# Mutations in a minibinder against a core-binding domain

The target is a core-binding (CB) domain-containing protein from Actinomycetota.

Target sequence: MRKHQRGTVEIMEAATAWEIDDFATSLTAASANTVSAYVSDISQFANWVERQSIDDPRKVTKDVVRQYIGFLTTMKMAKRSVGRKVAALRKYFAWLVRDHKIEVDPTAGVRTRFAARCKR

Starting binder sequence: HMSDEEVERYLKRNYSAEELALIHNAYQKLHAERRAQGDSEAEVAAEAHRILSPFYKPEEVALLVQWLVWLARQ

Predicted structure:
Amino acid sequence: MRKHQRGTVEIMEAATAWEIDDFATSLTAASANTVSAYVSDISQFANWVERQSIDDPRKVTKDVVRQYIGFLTTMKMAKRSVGRKVAALRKYFAWLVRDHKIEVDPTAGVRTRFAARCKR
Amino acid sequence: HMSDEEVERYLKRNYSAEELALIHNAYQKLHAERRAQGDSEAEVAAEAHRILSPFYKPEEVALLVQWLVWLARQ
Repeated sequence: MRKHQRGTVEIMEAATAWEIDDFATSLTAASANTVSAYVSDISQFANWVERQSIDDPRKVTKDVVRQYIGFLTTMKMAKRSVGRKVAALRKYFAWLVRDHKIEVDPTAGVRTRFAARCKR
Repeated sequence: HMSDEEVERYLKRNYSAEELALIHNAYQKLHAERRAQGDSEAEVAAEAHRILSPFYKPEEVALLVQWLVWLARQ
């Protein structure tokens, strides 16, 4: 269980292991608003899984990603918001694979029913 | 045995504001829907407990449900 609630300075170690600042820098084609949204999405994911004792992206499995998506949908988060969060996770873990920080992308093949047909 | 206010302080200390808001908003929707269907407050709380159980430890679910019931009375 998390000891304190605040998405601020004390997440430096967690933020360092997650390398969120480096991820943000890798998003060179994205607008500042898009980068901020992705960083927020990844930070929220990290905070959520850290309560599950997952403090390093290397420990994230497909089942963990599915559980997170299941949580968001069960809590009735708007479909486009879930789609955006899933897109952020896919970009982040794909980046970690390209940067040689992880070997297997835990989002590969993970699908949500509505994410595939969201928003046209 | 925590008072309602103690539960809220504990949750706000240990959970992000975004997570708590998501849970609270979900409960408000559930509460409105189930109360319109004739469910009692206790029945809505029991359903929230069932919905949260896959995602939280039992002691966490108990605190979250206590908090949600209290907020619904505000």

All structures and binding outcomes here are computed predictions, not measurements.

1. F55S replaces a binder loop phenylalanine that rests against target Gln67, Gly70, Phe71 and Thr74. Predicted binding is sharply reduced, and the starting sequence remains the working design. The mutant has no reliable pose, probably because serine is too small and polar to cover the surface that glycine leaves open beside Phe71.

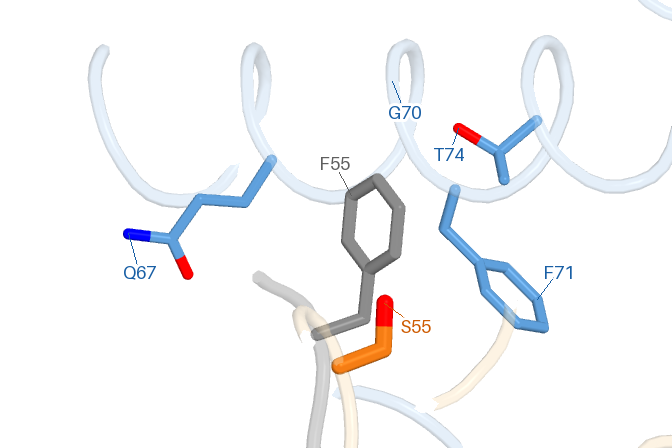
F55S beside target Gln67, Gly70, Phe71 and Thr74, with the old side chain gray, the new one orange and target residues blue. Dashes in these pictures mark polar contacts in a single prediction; the text counts only contacts that most of the models share.

2. R13Y and L22E alter binder Arg13, which grazes target Gln5, and Leu22, which lies in helix 2 against target Phe71, Met75 and Met77. The mutant is predicted to bind far worse and is dropped. Its placement is uncertain. Burying a carboxylate among nonpolar side chains is the likelier cost, although the mutations are not separated.

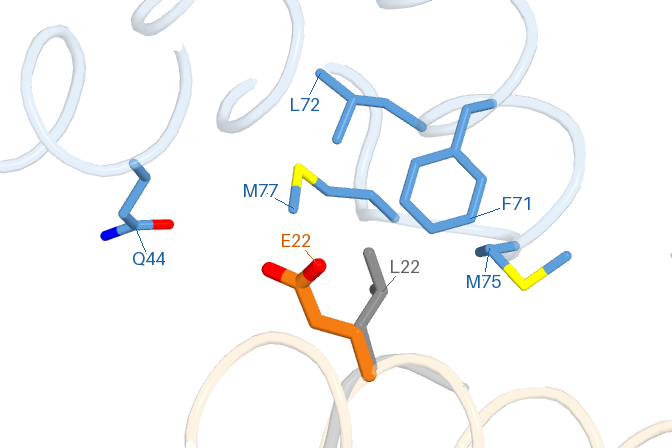
L22E laid onto the earlier pose, near target Phe71, Met75 and Met77.

3. Y10V and Y15E remove binder Tyr10, which has no stable target contact, and Tyr15, a loop residue lying against target Arg51. The pair is predicted to weaken binding greatly and is not kept. No dependable pose emerges. Glutamate could pair with arginine, but it may be a poor substitute for a ring's broad face.

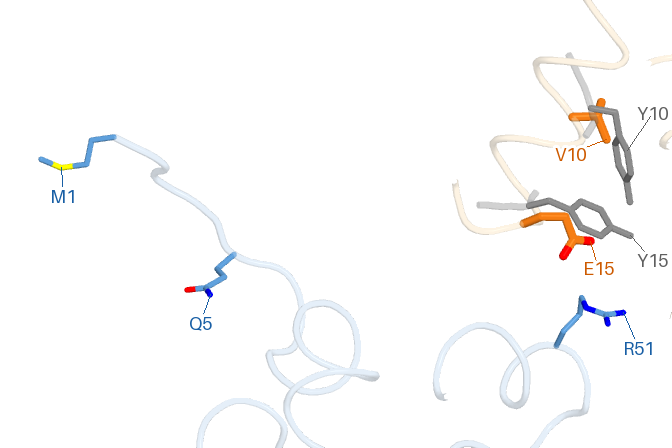
Y15E and Y10V with target Met1, Gln5 and Arg51.

4. L11M changes a binder leucine with no lasting target contact, while L22Q changes the one against target Phe71, Met75 and Met77. Predicted binding falls steeply, so the working design stands. The complex is poorly defined. Even a neutral amide may suit this hydrophobic patch badly, though Met11 could contribute.

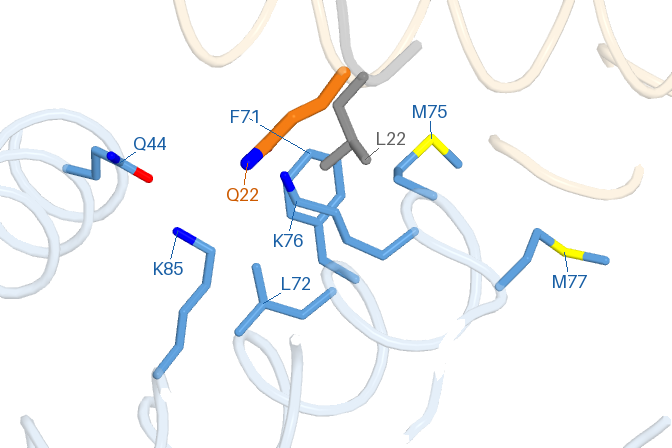
L22Q near target Phe71, Met75 and Met77.

5. Y10M and K12M affect binder helix 1, where neither original residue steadily touches the target. Predicted binding is essentially unchanged, and neither is adopted. Binder Met10 stays off the interface, while Met12 makes a backbone hydrogen bond to target Lys3, a kind of contact that needs no particular side chain.

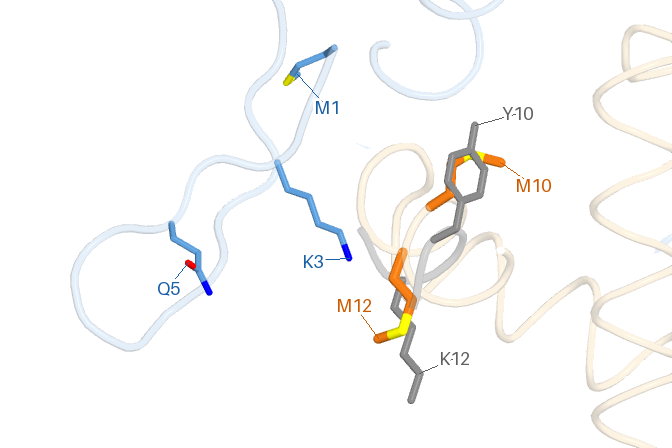
K12M and Y10M with target Met1, Lys3 and Gln5.

6. Y15F removes the hydroxyl from the binder ring that meets target Arg51. The mutation is predicted to strengthen binding, and this mutant becomes the working design. Phe15 still lies against Arg51, and the pose shifts. The ring appears to be the useful part, but the contacts do not explain why losing the hydroxyl helps.

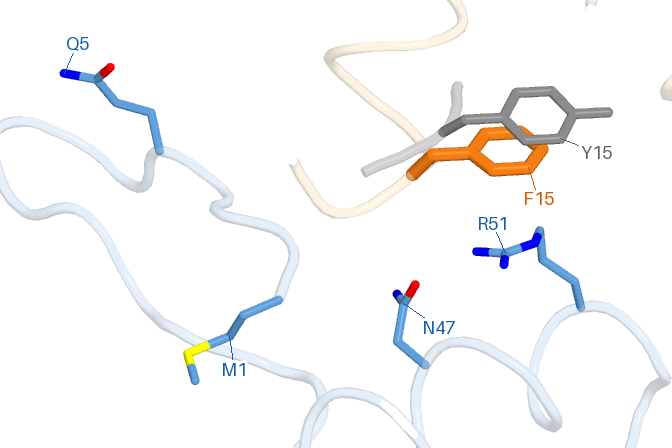
Y15F beside target Asn47 and Arg51.

7. L52A and E60D shorten binder Leu52, which contacts target Met75 from helix 3, and Glu60, which brushes target Arg51. Predicted binding is much reduced, and both are discarded. Neither new residue holds a target contact, and binder Ile23 loses target Phe71 and Met75. Removing the leucine's bulk may loosen the whole hydrophobic cluster, though its effect is not isolated.

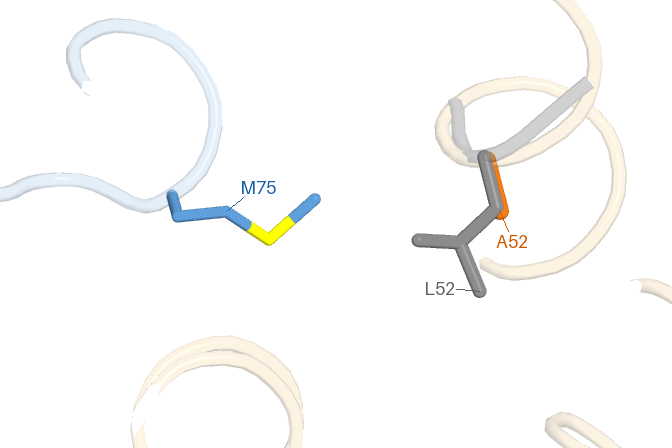
L52A beside target Met75.

8. F55Q replaces the binder ring that now contacts target Trp48 as well as Gln67, Gly70, Phe71 and Thr74. This mutant is predicted to bind far worse and is set aside. It finds no reliable pose. Glutamine is longer than serine yet also fares badly, suggesting that the site needs a broad nonpolar face.

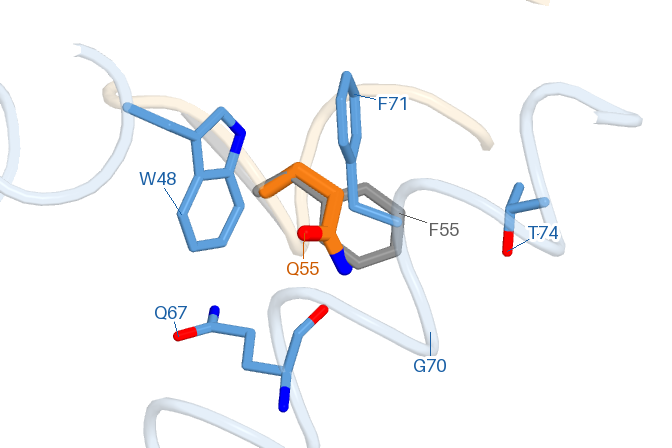
F55Q laid onto the earlier pose, near target Trp48, Gln67, Gly70, Phe71 and Thr74.

9. L22Y puts an aromatic ring in place of the binder leucine against target Phe71, Met75 and Met77. A large loss of binding is predicted, and Leu22 stays. The mutant cannot be placed with confidence. Tyrosine may be too bulky or its hydroxyl unwelcome, consistent with a snug site that also disfavors polar groups.

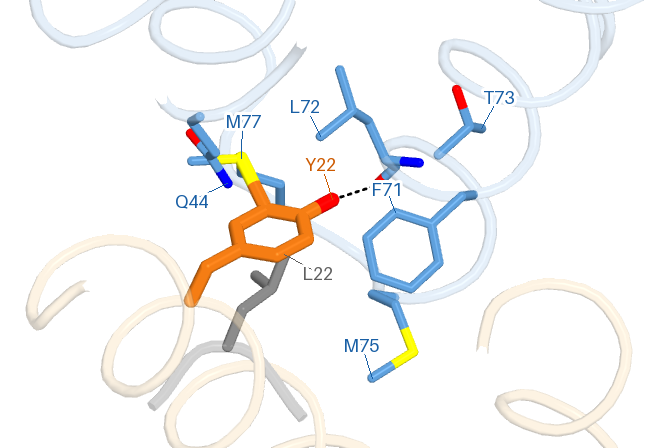
L22Y near target Phe71, Met75 and Met77.

10. S16F and K29E change binder Ser16 and Lys29, which only skim target Asn47 and Lys76, respectively. Predicted binding is improved, and both enter the working design. Phe16 spreads over target Arg2, Ser43, Gln44 and Asn47, while Glu29 remains marginal. Binder Glu18 gains a salt bridge with target Lys85, and binder Lys57 a hydrogen bond to the backbone of target Arg51. Surface buried by the new ring is a plausible cause, but the charge reversal may also help near these basic residues.

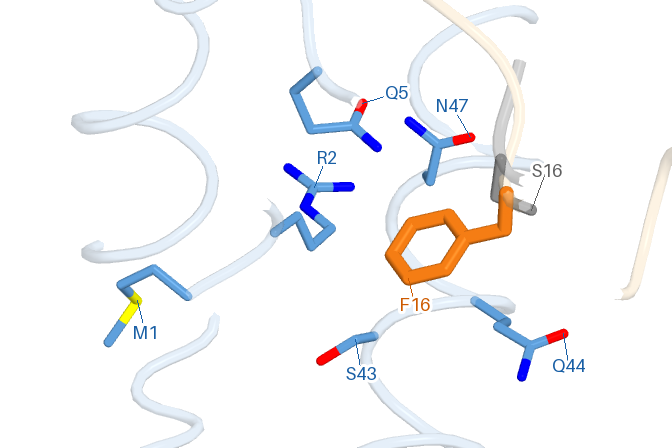
S16F with target Arg2, Ser43, Gln44 and Asn47.

11. Y56S and E59P replace binder Tyr56, which leans on target Trp48 and Phe71, and Glu59, which has no steady contact. Together they are predicted to strengthen binding, and both are carried forward. Ser56 just reaches target Gln52, and Pro59 stays off the interface. Backbone hydrogen bonds form from binder Lys12 and Phe15 to target Lys3, and from binder Asn14 to target Asn47. Binder Asn14 and Lys57 lose their bonds to target Arg51, and Leu22 leaves target Phe71. The smaller side chain may let the binder resettle, or proline may steady the start of helix 4.

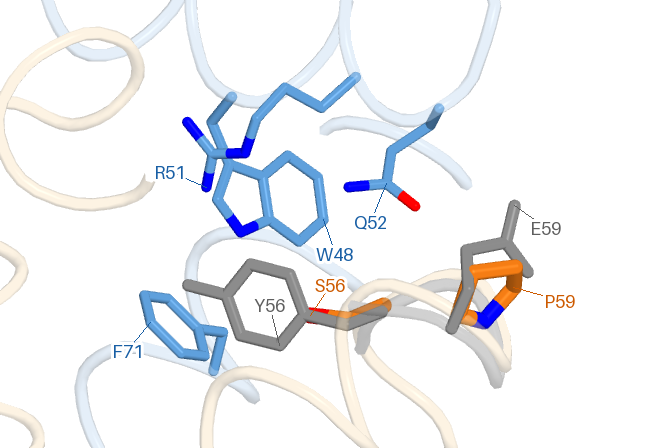
Y56S and E59P with target Trp48, Arg51, Gln52 and Phe71.

12. F16P removes the binder ring now covering target Lys3, Glu10, Met12, Ser43, Gln44 and Asn47. With it, K57S shortens a binder lysine that lies along target Gln52 and hydrogen-bonds to Ser53. The mutant is predicted to bind much worse and is not retained. No clear pose remains. Proline both sacrifices the ring's coverage and constrains the loop, though the lost lysine may matter too.

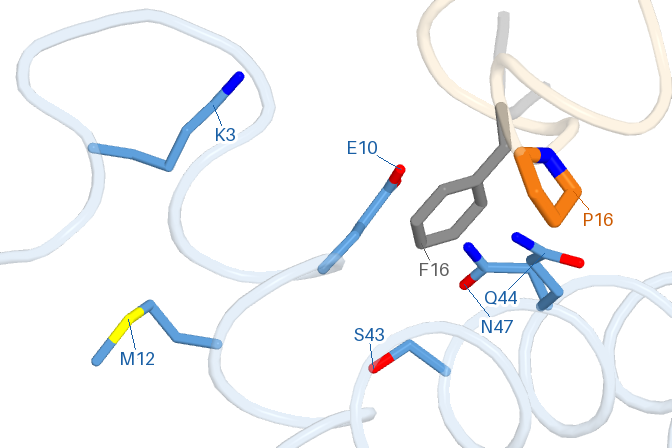
F16P with target Lys3, Glu10, Met12, Ser43, Gln44 and Asn47.

13. N14D and K57M alter binder Asn14, which makes a backbone hydrogen bond to target Asn47, and Lys57, the partner of target Gln52 and Ser53. Predicted binding drops sharply, leaving the working design as it was. The pose is unresolved. Methionine keeps lysine's length without its hydrogen-bonding amine, and aspartate adds charge at the interface; either could be responsible.

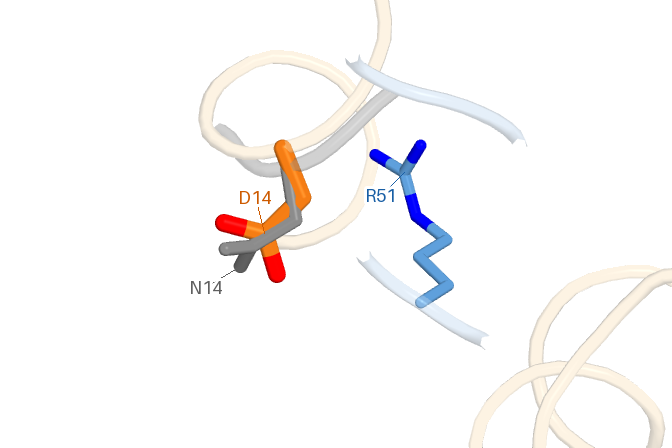
N14D near target Arg51.

14. F15A trims the binder residue that rests on target Arg51 and makes a backbone hydrogen bond to Lys3. L22I reshapes the binder leucine against target Met75 and Met77. The combination is predicted to weaken binding greatly and is dropped. It yields no trustworthy pose. Alanine cannot cover the arginine, and isoleucine branches closer to the backbone, so both sites may fit poorly.

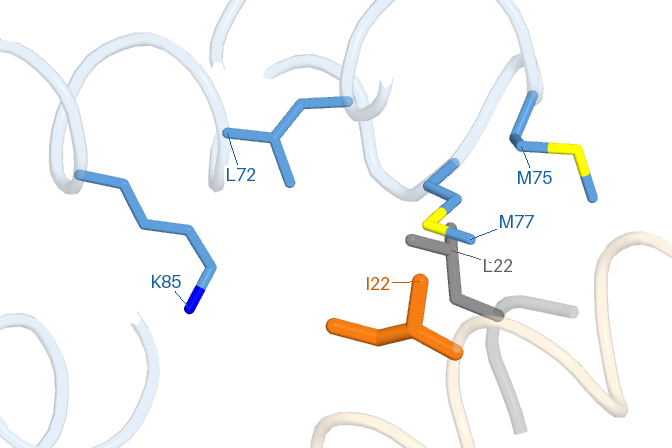
L22I near target Leu72, Met75, Met77 and Lys85.

15. E18D shortens binder Glu18, which lies against and hydrogen-bonds to target Gln44 and forms a salt bridge with Lys85. F55K replaces binder Phe55, which covers target Gly70, Phe71 and Thr74 and makes a backbone hydrogen bond to Gln52. Predicted binding is greatly reduced, and neither is kept. The binder has no settled position. Earlier mutants suggest that losing the ring could suffice, so the cost of aspartate's shorter reach is unknown.

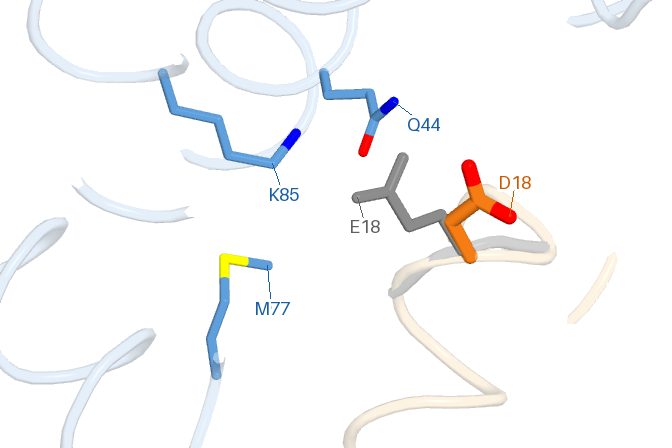
E18D laid onto the earlier pose, near target Gln44, Met77 and Lys85.

16. R13K and E60H change binder Arg13, in glancing contact with target Lys3, and Glu60, now lying against target Arg51 in a salt bridge. Little change in binding is predicted, and the working design is retained. Lys13 makes no stable contact, while His60 meets Arg51 without the salt bridge, which therefore seems dispensable.

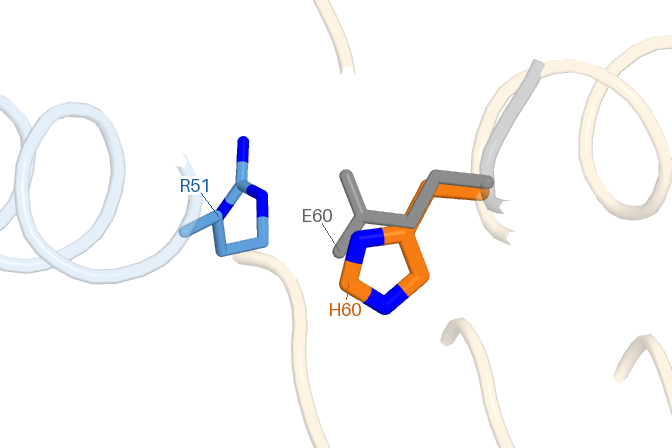
E60H beside target Arg51.

17. Q37A and E60I replace binder Gln37, which has no steady contact, and the same glutamate paired with target Arg51. Predicted binding is about the same, and the mutant is not adopted. Neither new residue engages the target. The ion pair may contribute little because water competes for both charges.

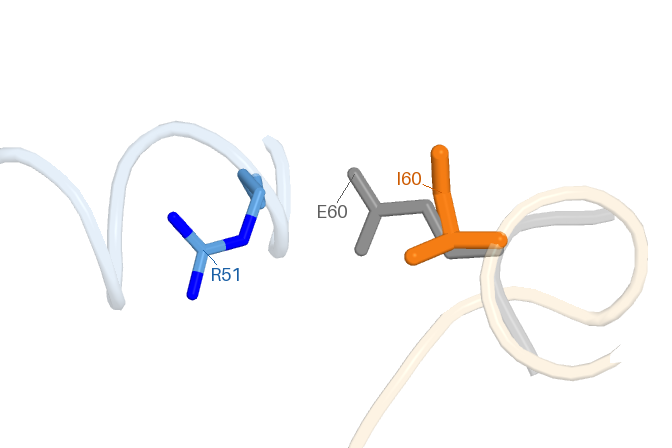
E60I near target Arg51.

18. E29A and S56H alter binder Glu29 and Ser56, which lightly touch target Lys76 and Gln52, respectively. Predicted binding is effectively unchanged, so neither is carried forward. Ala29 makes no lasting contact, and His56 settles against target Phe71. Binder Phe55 gains a backbone hydrogen bond to target Trp48, while Phe16 loses target Met12. These changes may offset one another.

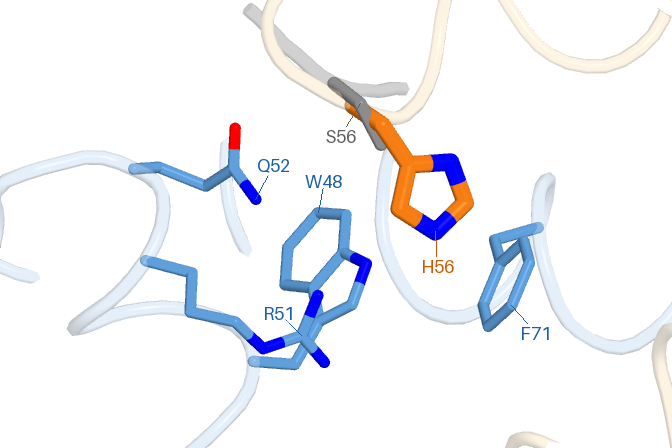
S56H with target Trp48, Arg51, Gln52 and Phe71.

The best design is mutant 11, which carries Y15F, S16F, K29E, Y56S and E59P. It is predicted to bind far better than the starting design, with a confidently modelled interface.

Final binder sequence: HMSDEEVERYLKRNFFAEELALIHNAYQELHAERRAQGDSEAEVAAEAHRILSPFSKPPEVALLVQWLVWLARQ

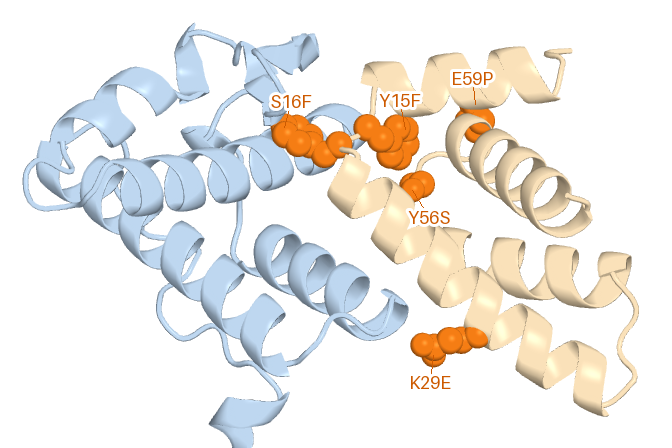
The final complex, with the target pale blue, the binder pale orange and side chains that differ from the start as orange spheres.

The predictions favor close nonpolar coverage of target Gly70, Phe71, Thr74, Met75 and Met77. Binder Phe55 and Leu22 have the clearest support, with Ile23, Ala26 and Leu52 completing the patch. They also favor phenylalanine at binder position 15, against target Arg51, and probably at 16, over target Ser43, Gln44 and Asn47.

Around these anchors, the favored design pairs binder Glu18 with target Gln44 and Lys85, Glu19 with target Arg51, and Lys57 with target Gln52 and Ser53, though none is tested alone. Binder positions 29, 37, 56 and 60 appear more tolerant. The predictions argue against polar replacements for Phe55 and tyrosine at binder position 22 and, less directly, against polar groups at 22 or removing the bulk of Phe15, Phe16 and Leu52.